# Designing a nanobody against an acyl carrier protein

The target is an acyl carrier protein from Actinomycetota, a small protein of the kind that holds growing fatty acid chains.

Target sequence: MALSQADVLAGIKEIVEEVAGIPAASIELDKNFTEDLEVDSLSMVEVVVACEERFGVKIPDEKVTELATVGDAVNFIVNAAA

Starting nanobody: EVQLVESGGGLVQPGGSLRLSCAASGFTFRSYTMAWFRQAPGKEREFVAESNTDGRTSYGASVVGRFTMSRDDSKNTVYLQMNSLRAEDTAVYYCAAFNFGYGPSGKEYWGQGTLVTVSS

This is the structural model for those sequences.
Amino acid sequence: MALSQADVLAGIKEIVEEVAGIPAASIELDKNFTEDLEVDSLSMVEVVVACEERFGVKIPDEKVTELATVGDAVNFIVNAAA
Amino acid sequence: EVQLVESGGGLVQPGGSLRLSCAASGFTFRSYTMAWFRQAPGKEREFVAESNTDGRTSYGASVVGRFTMSRDDSKNTVYLQMNSLRAEDTAVYYCAAFNFGYGPSGKEYWGQGTLVTVSS
């Protein structure tokens, strides 16, 4: 069963808020995790782990650096679950 | 200017039905994924339903089998048919539009919400 783009986005917002303390309202599709949201590399690892658990996907470490924006993460997760 | 206007909320008895509408303007409707979310008092916003640009629909686990989302591209409107309503469905229901396009830029728009109260 394929994941919903909107549900994945909502889940990412919850995870980033919980892990990095960034208000969910500030987290939008066009925001860069490191440059706009200032998520540090340790928090990013924790975000990735939480995403893998929540959505049932695997995110290889080498792919993490390629997920620049929130929208990139949504697209990767939805495609990985297909 | 982008507008998403929800309507159709109200008070309904448990087991009842209600149909929500969301009229959209100010963007190319058929290029956006349309979705319904809801938020009960004191709770986080919860995904309800999605209708993407290729016609697929998806539902949250708590509503699957009871709610049906549809879209009418000729009227720039989405609908949420809610059947077998329960007290736990009480929430403000939000219409949302997302452009999950290629590349880093994405757009999202939200309506102001319409209240649904399920109470005996």

The site spans helical target residues, including Q5, A6, L9, K13, D72 and N75, and loop residues such as S4, L29 and T69. Numbering is sequential along each chain, with no antibody scheme applied. Every structure and binding outcome here is a model's prediction, and none comes from an assay.

Edits always refer to the binder. Each variant is built from, and compared with, the best design so far, called the working design.

1. What do F100I+G106W in CDR3 do? Result: Predicted binding is reduced. Binder F100 lies against target Q5, L29 and V74, while G106 grazes target L29 and D30. The variant cannot be placed reliably on the target. Losing the ring or crowding the glycine's position could be responsible, but the edits are not tested separately.

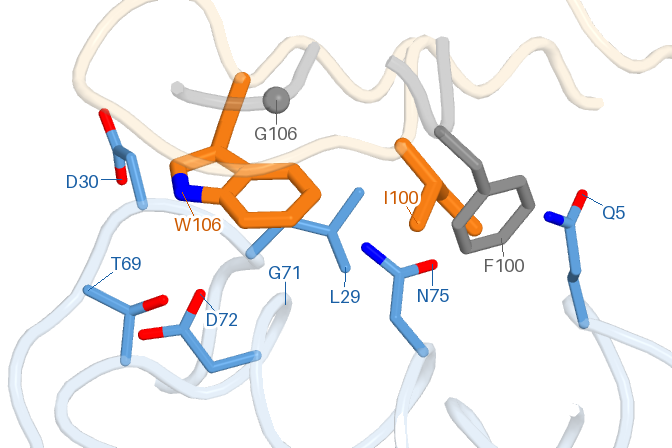
F100I+G106W near target Q5, L29, D30 and N75, with old side chains gray, new ones orange and target residues blue. Here and below, any dashes link polar atoms that lie close in one sampled model; a bond that most other predictions lack is treated as absent in the text.

2. How does G101E in CDR3 fare? Result: It ranks better and becomes the working design. The glycine has no consistent contact, and the glutamate only brushes target N75. Nearby, binder Y102 gains contact with target N75 and a hydrogen bond to N79, and the binder's G103 backbone bonds to target T69. The benefit may come from repositioning the loop.

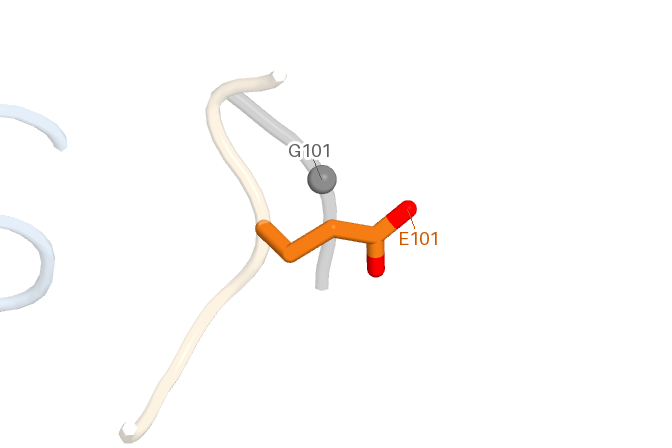
Close-up of G101E, with no target residue near enough to draw.

3. What follows from E50A in CDR2? Result: The predicted loss is large. Binder E50 hydrogen-bonds to target S4 and to the backbone of Q5 and A6. A carboxylate suits the exposed backbone NH groups at the start of a helix. Alanine cannot accept such bonds, which probably explains why no dependable binding arrangement emerges.

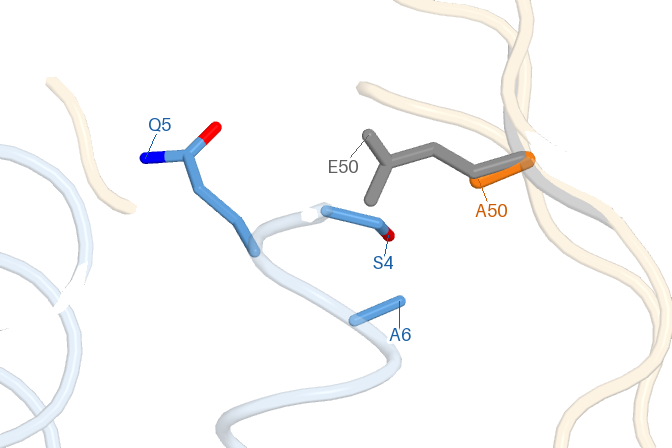
E50A beside target S4, Q5 and A6, with the variant laid onto the earlier design's pose.

4. What is the effect of G103S in CDR3? Result: The variant ranks worse. The glycine's backbone hydrogen-bonds to target T69 and D72, whereas serine makes no lasting contact. Binder Y102 also loses its packing against target N75. This stretch of loop may need a backbone shape that glycine adopts more easily.

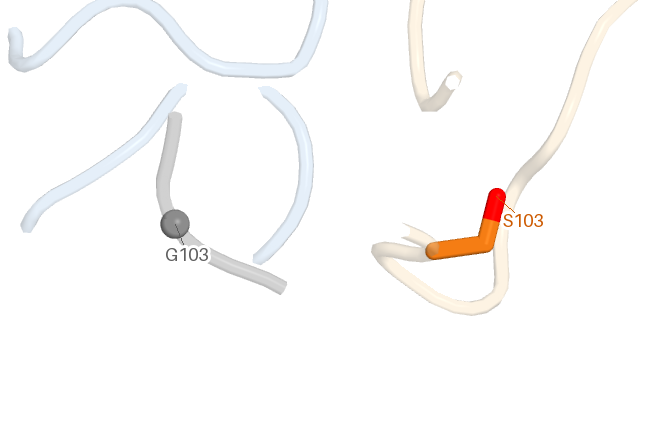
Close-up of G103S, with the old binder laid onto the new pose.

5. Does E108T in CDR3 change the prediction? Result: Predicted binding is sharply reduced. Binder E108 forms a salt bridge with target K13, rests against E28 and hydrogen-bonds to the L29 backbone. Threonine is shorter and uncharged, so it presumably cannot fill these roles, and the variant's placement becomes uncertain.

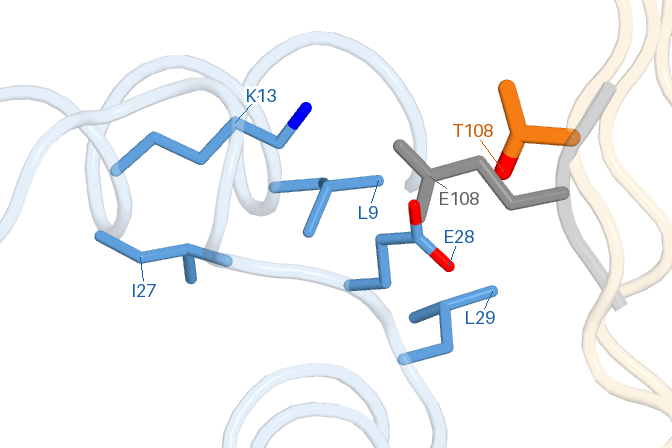
E108T with target L9, K13, I27, E28 and L29.

6. What happens with Y102P in CDR3? Result: It brings a predicted gain and is carried forward. Proline gives up the tyrosine's packing against target N75 and its bond to N79, and only skims D72 and N75. However, the binder's F100 backbone now bonds to target N75, and binder T33 to target Q5. Proline's rigidity may hold the loop in a favorable shape.

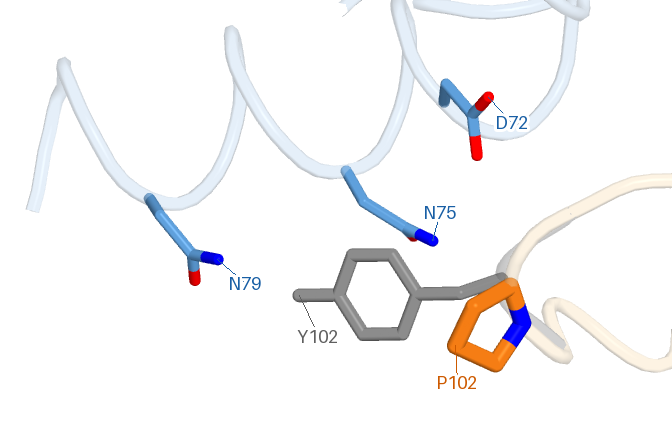
Y102P with target D72, N75 and N79.

7. How do S31D+S58G, in CDR1 and CDR2, compare? Result: Predicted binding is improved, and both edits stay. Binder position 31 has no regular target contact before or after, and position 58 remains at the fringe of target S4. Binder E50 even loses its hydrogen bond to S4. The contacts do not explain the gain, and neither edit can be credited alone.

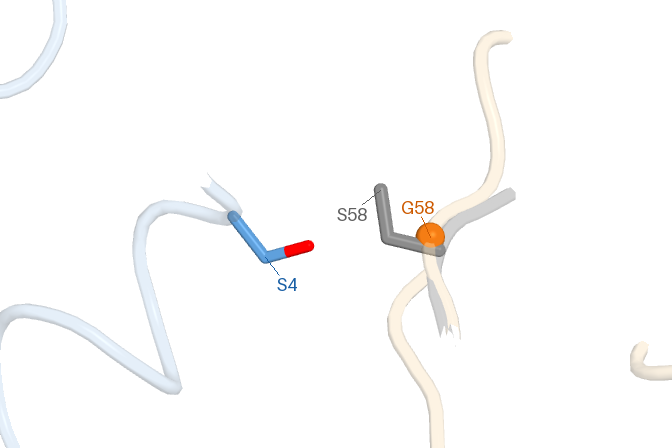
S58G beside target S4.

8. What does P102R in CDR3 do? Result: It ranks worse. Proline's light contact with target D72 and N75 disappears, and arginine forms no salt bridge despite the nearby acid. Binder G103 loses its bonds to target T69 and D72, and binder E108 its bond to the target's L29 backbone. This is consistent with proline supporting the loop's shape.

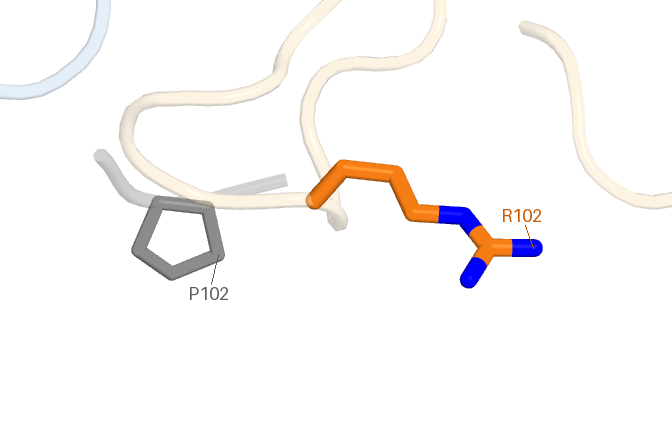
Close-up of P102R, with the old binder laid onto the new pose.

9. How does E108T fare in the present working design? Result: Again there is a large predicted loss. Threonine only grazes target E28 and L29, losing both the K13 salt bridge and the bond to the L29 backbone. The same outcome in two backgrounds supports the view that binder E108 is an anchor.

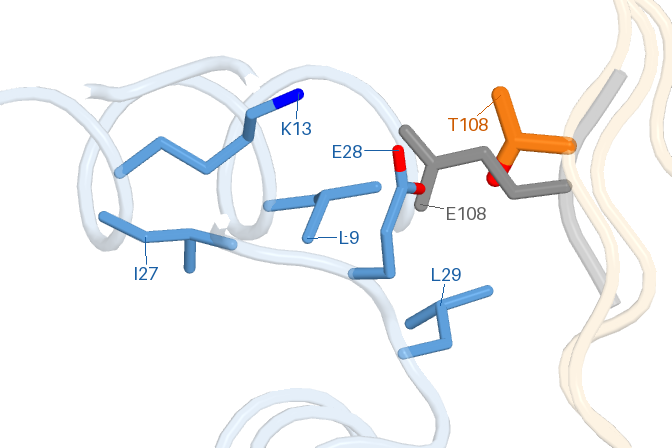
E108T in this background, with target L9, K13, I27, E28 and L29.

10. What comes of E50D in CDR2? Result: Predicted binding is reduced. Aspartate keeps the charge, hydrogen-bonds to target S4 and touches A6, but it loses glutamate's bonds to the Q5 and A6 backbone. Binder T33 also lets go of target Q5. The side chain is one carbon shorter, so reach appears to matter as well as charge.

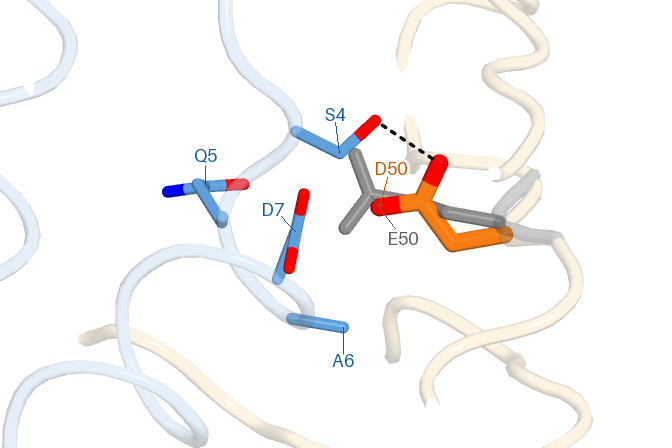
E50D with target S4, Q5, A6 and D7.

11. Where does P104K in CDR3 rank? Result: It ranks better and becomes the working design. Proline sits at the edge of target D30 and T69, while lysine has no persistent contact here. Binder G103 loses its bonds to target T69 and D72. A positive charge may suit this acidic surface, but the contacts themselves do not account for the gain.

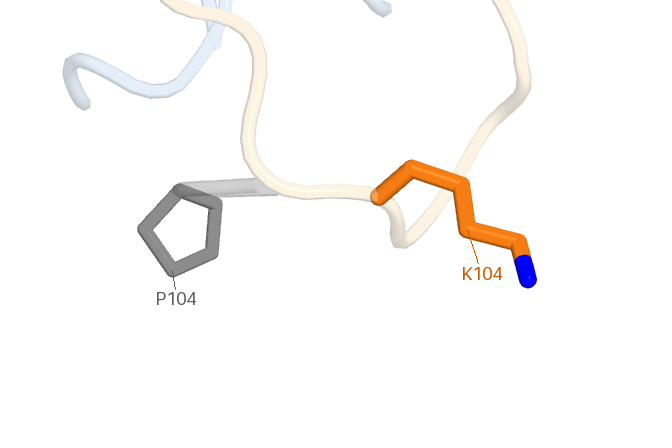
Close-up of P104K, with the old binder laid onto the new pose.

12. What do G58V+N99S, in CDR2 and CDR3, do? Result: The variant ranks far worse. Valine presses against target S4, which glycine only brushes, and binder E50 regains its bond to S4. Binder position 99 stays marginal to target L29. Added contact is thus no guarantee of a gain, and which edit causes the loss is unresolved.

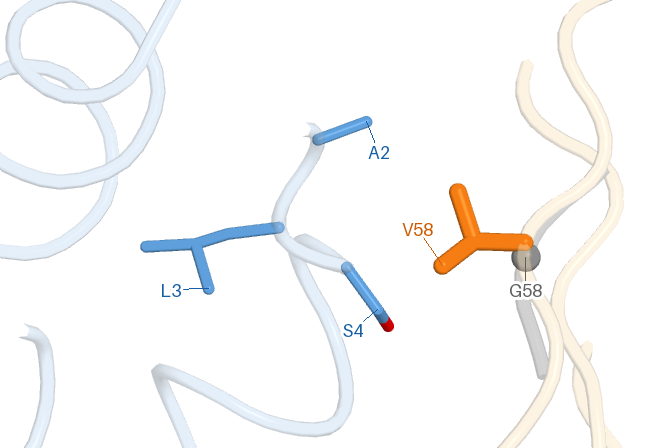
G58V with target A2, L3 and S4.

13. What follows from Y59F+F100M, in CDR2 and CDR3? Result: Predicted binding is greatly reduced. Binder position 59 just grazes target S4 either way. At position 100, methionine keeps phenylalanine's contacts with target Q5, L29 and V74 but loses A6 and L9. A flexible chain may fill this largely nonpolar patch less well than a ring, though the lost tyrosine hydroxyl could also matter.

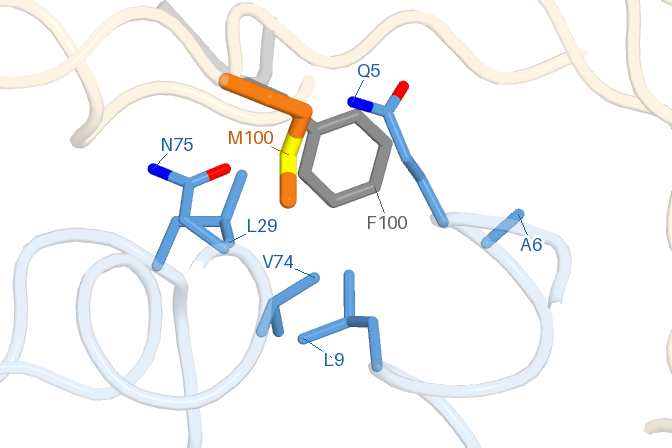
F100M with target Q5, A6, L9, L29, V74 and N75.

14. How do Y59S+P102Y, in CDR2 and CDR3, fare? Result: Together they give a predicted loss. Binder position 59 stays peripheral to target S4. The restored tyrosine at 102 only skims target D72 and N75, without its earlier bond to N79. The outcome fits a preference for proline there, although Y59S may contribute.

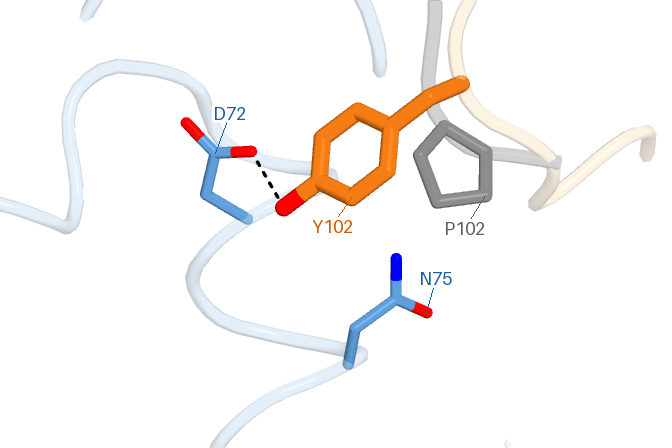
P102Y with target D72 and N75.

15. What is the effect of N99Y in CDR3? Result: It ranks worse. Both side chains make only glancing contact with target L29. Binder F100 loses target L9, yet binder K104 gains a salt bridge with target D36 and binder G103 bonds to target D72 again. These mixed changes offer no clear explanation.

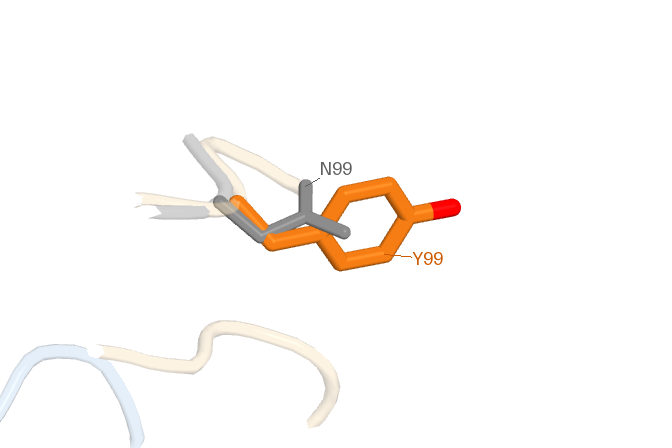
Close-up of N99Y, with no target residue near enough to draw.

16. What happens with F98V+E108D in CDR3? Result: The predicted loss is large. Valine keeps phenylalanine's contact with target L9 but not A6, while aspartate retains the salt bridge to target K13. The binder shifts, separating its F47 from target A6 and its T33 from target Q5. Either shortened side chain could be responsible, and keeping the salt bridge is evidently not enough.

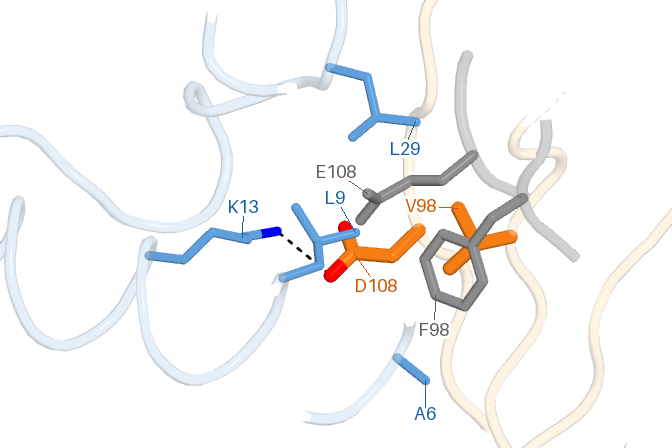
F98V+E108D with target A6, L9, K13 and L29.

17. What does F98L in CDR3 do? Result: Predicted binding is improved, and the edit is kept. Leucine preserves the contacts with target A6 and L9 and adds L29, although binder F100 loses L9. Binder G103 regains its bonds to target T69 and D72, and binder K104 pairs with target D36. Leucine may fit this nonpolar patch in a way that lets CDR3 settle closer.

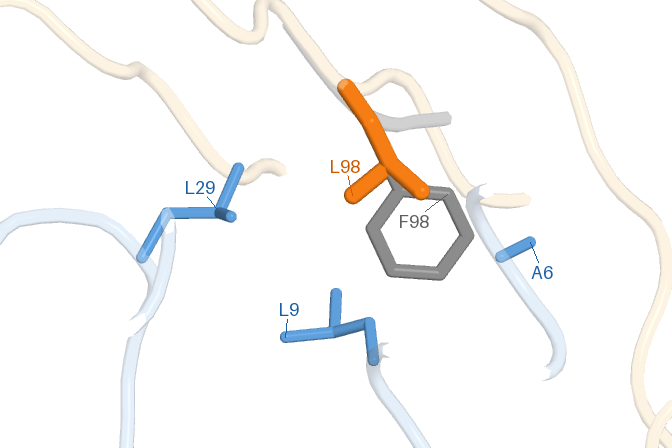
F98L with target A6, L9 and L29.

The best design overall carries S31D+S58G+F98L+G101E+Y102P+P104K. It ranks far better than the start, and its interface is predicted with confidence.

Final nanobody: EVQLVESGGGLVQPGGSLRLSCAASGFTFRDYTMAWFRQAPGKEREFVAESNTDGRTGYGASVVGRFTMSRDDSKNTVYLQMNSLRAEDTAVYYCAALNFEPGKSGKEYWGQGTLVTVSS

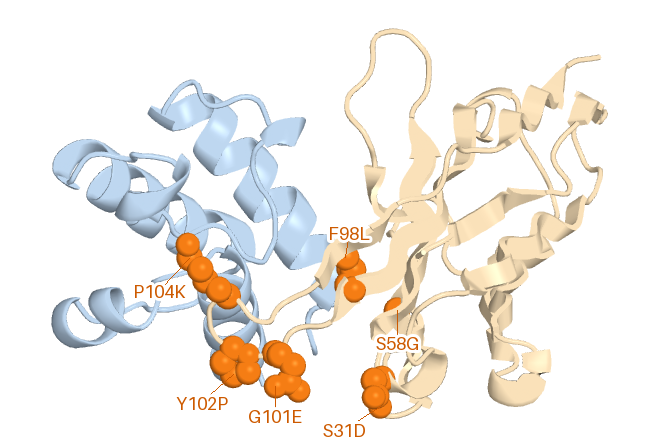
The final complex, with the target pale blue, the binder pale orange and side chains that differ from the start as orange spheres.

For this target, the predictions favor two glutamates flanking a nonpolar center. Binder E50 meets the backbone of target Q5 and A6, and binder E108 pairs with target K13 while bonding to the L29 backbone. Between them, binder L98 and F100 cover target Q5, A6, L9, L29 and V74. Leucine is preferred to phenylalanine at 98, while the case for a ring at 100 rests on paired edits. Framework F37 and F47, never varied, extend the cover around target A6.

In CDR3, the predictions also favor E101, a rigid P102, a glycine at 103 that offers its backbone to target T69 and D72, and K104 near target D36. They argue against shortening or neutralizing either anchoring glutamate, adding a side chain at 103, or placing arginine at 102 or tyrosine at 99.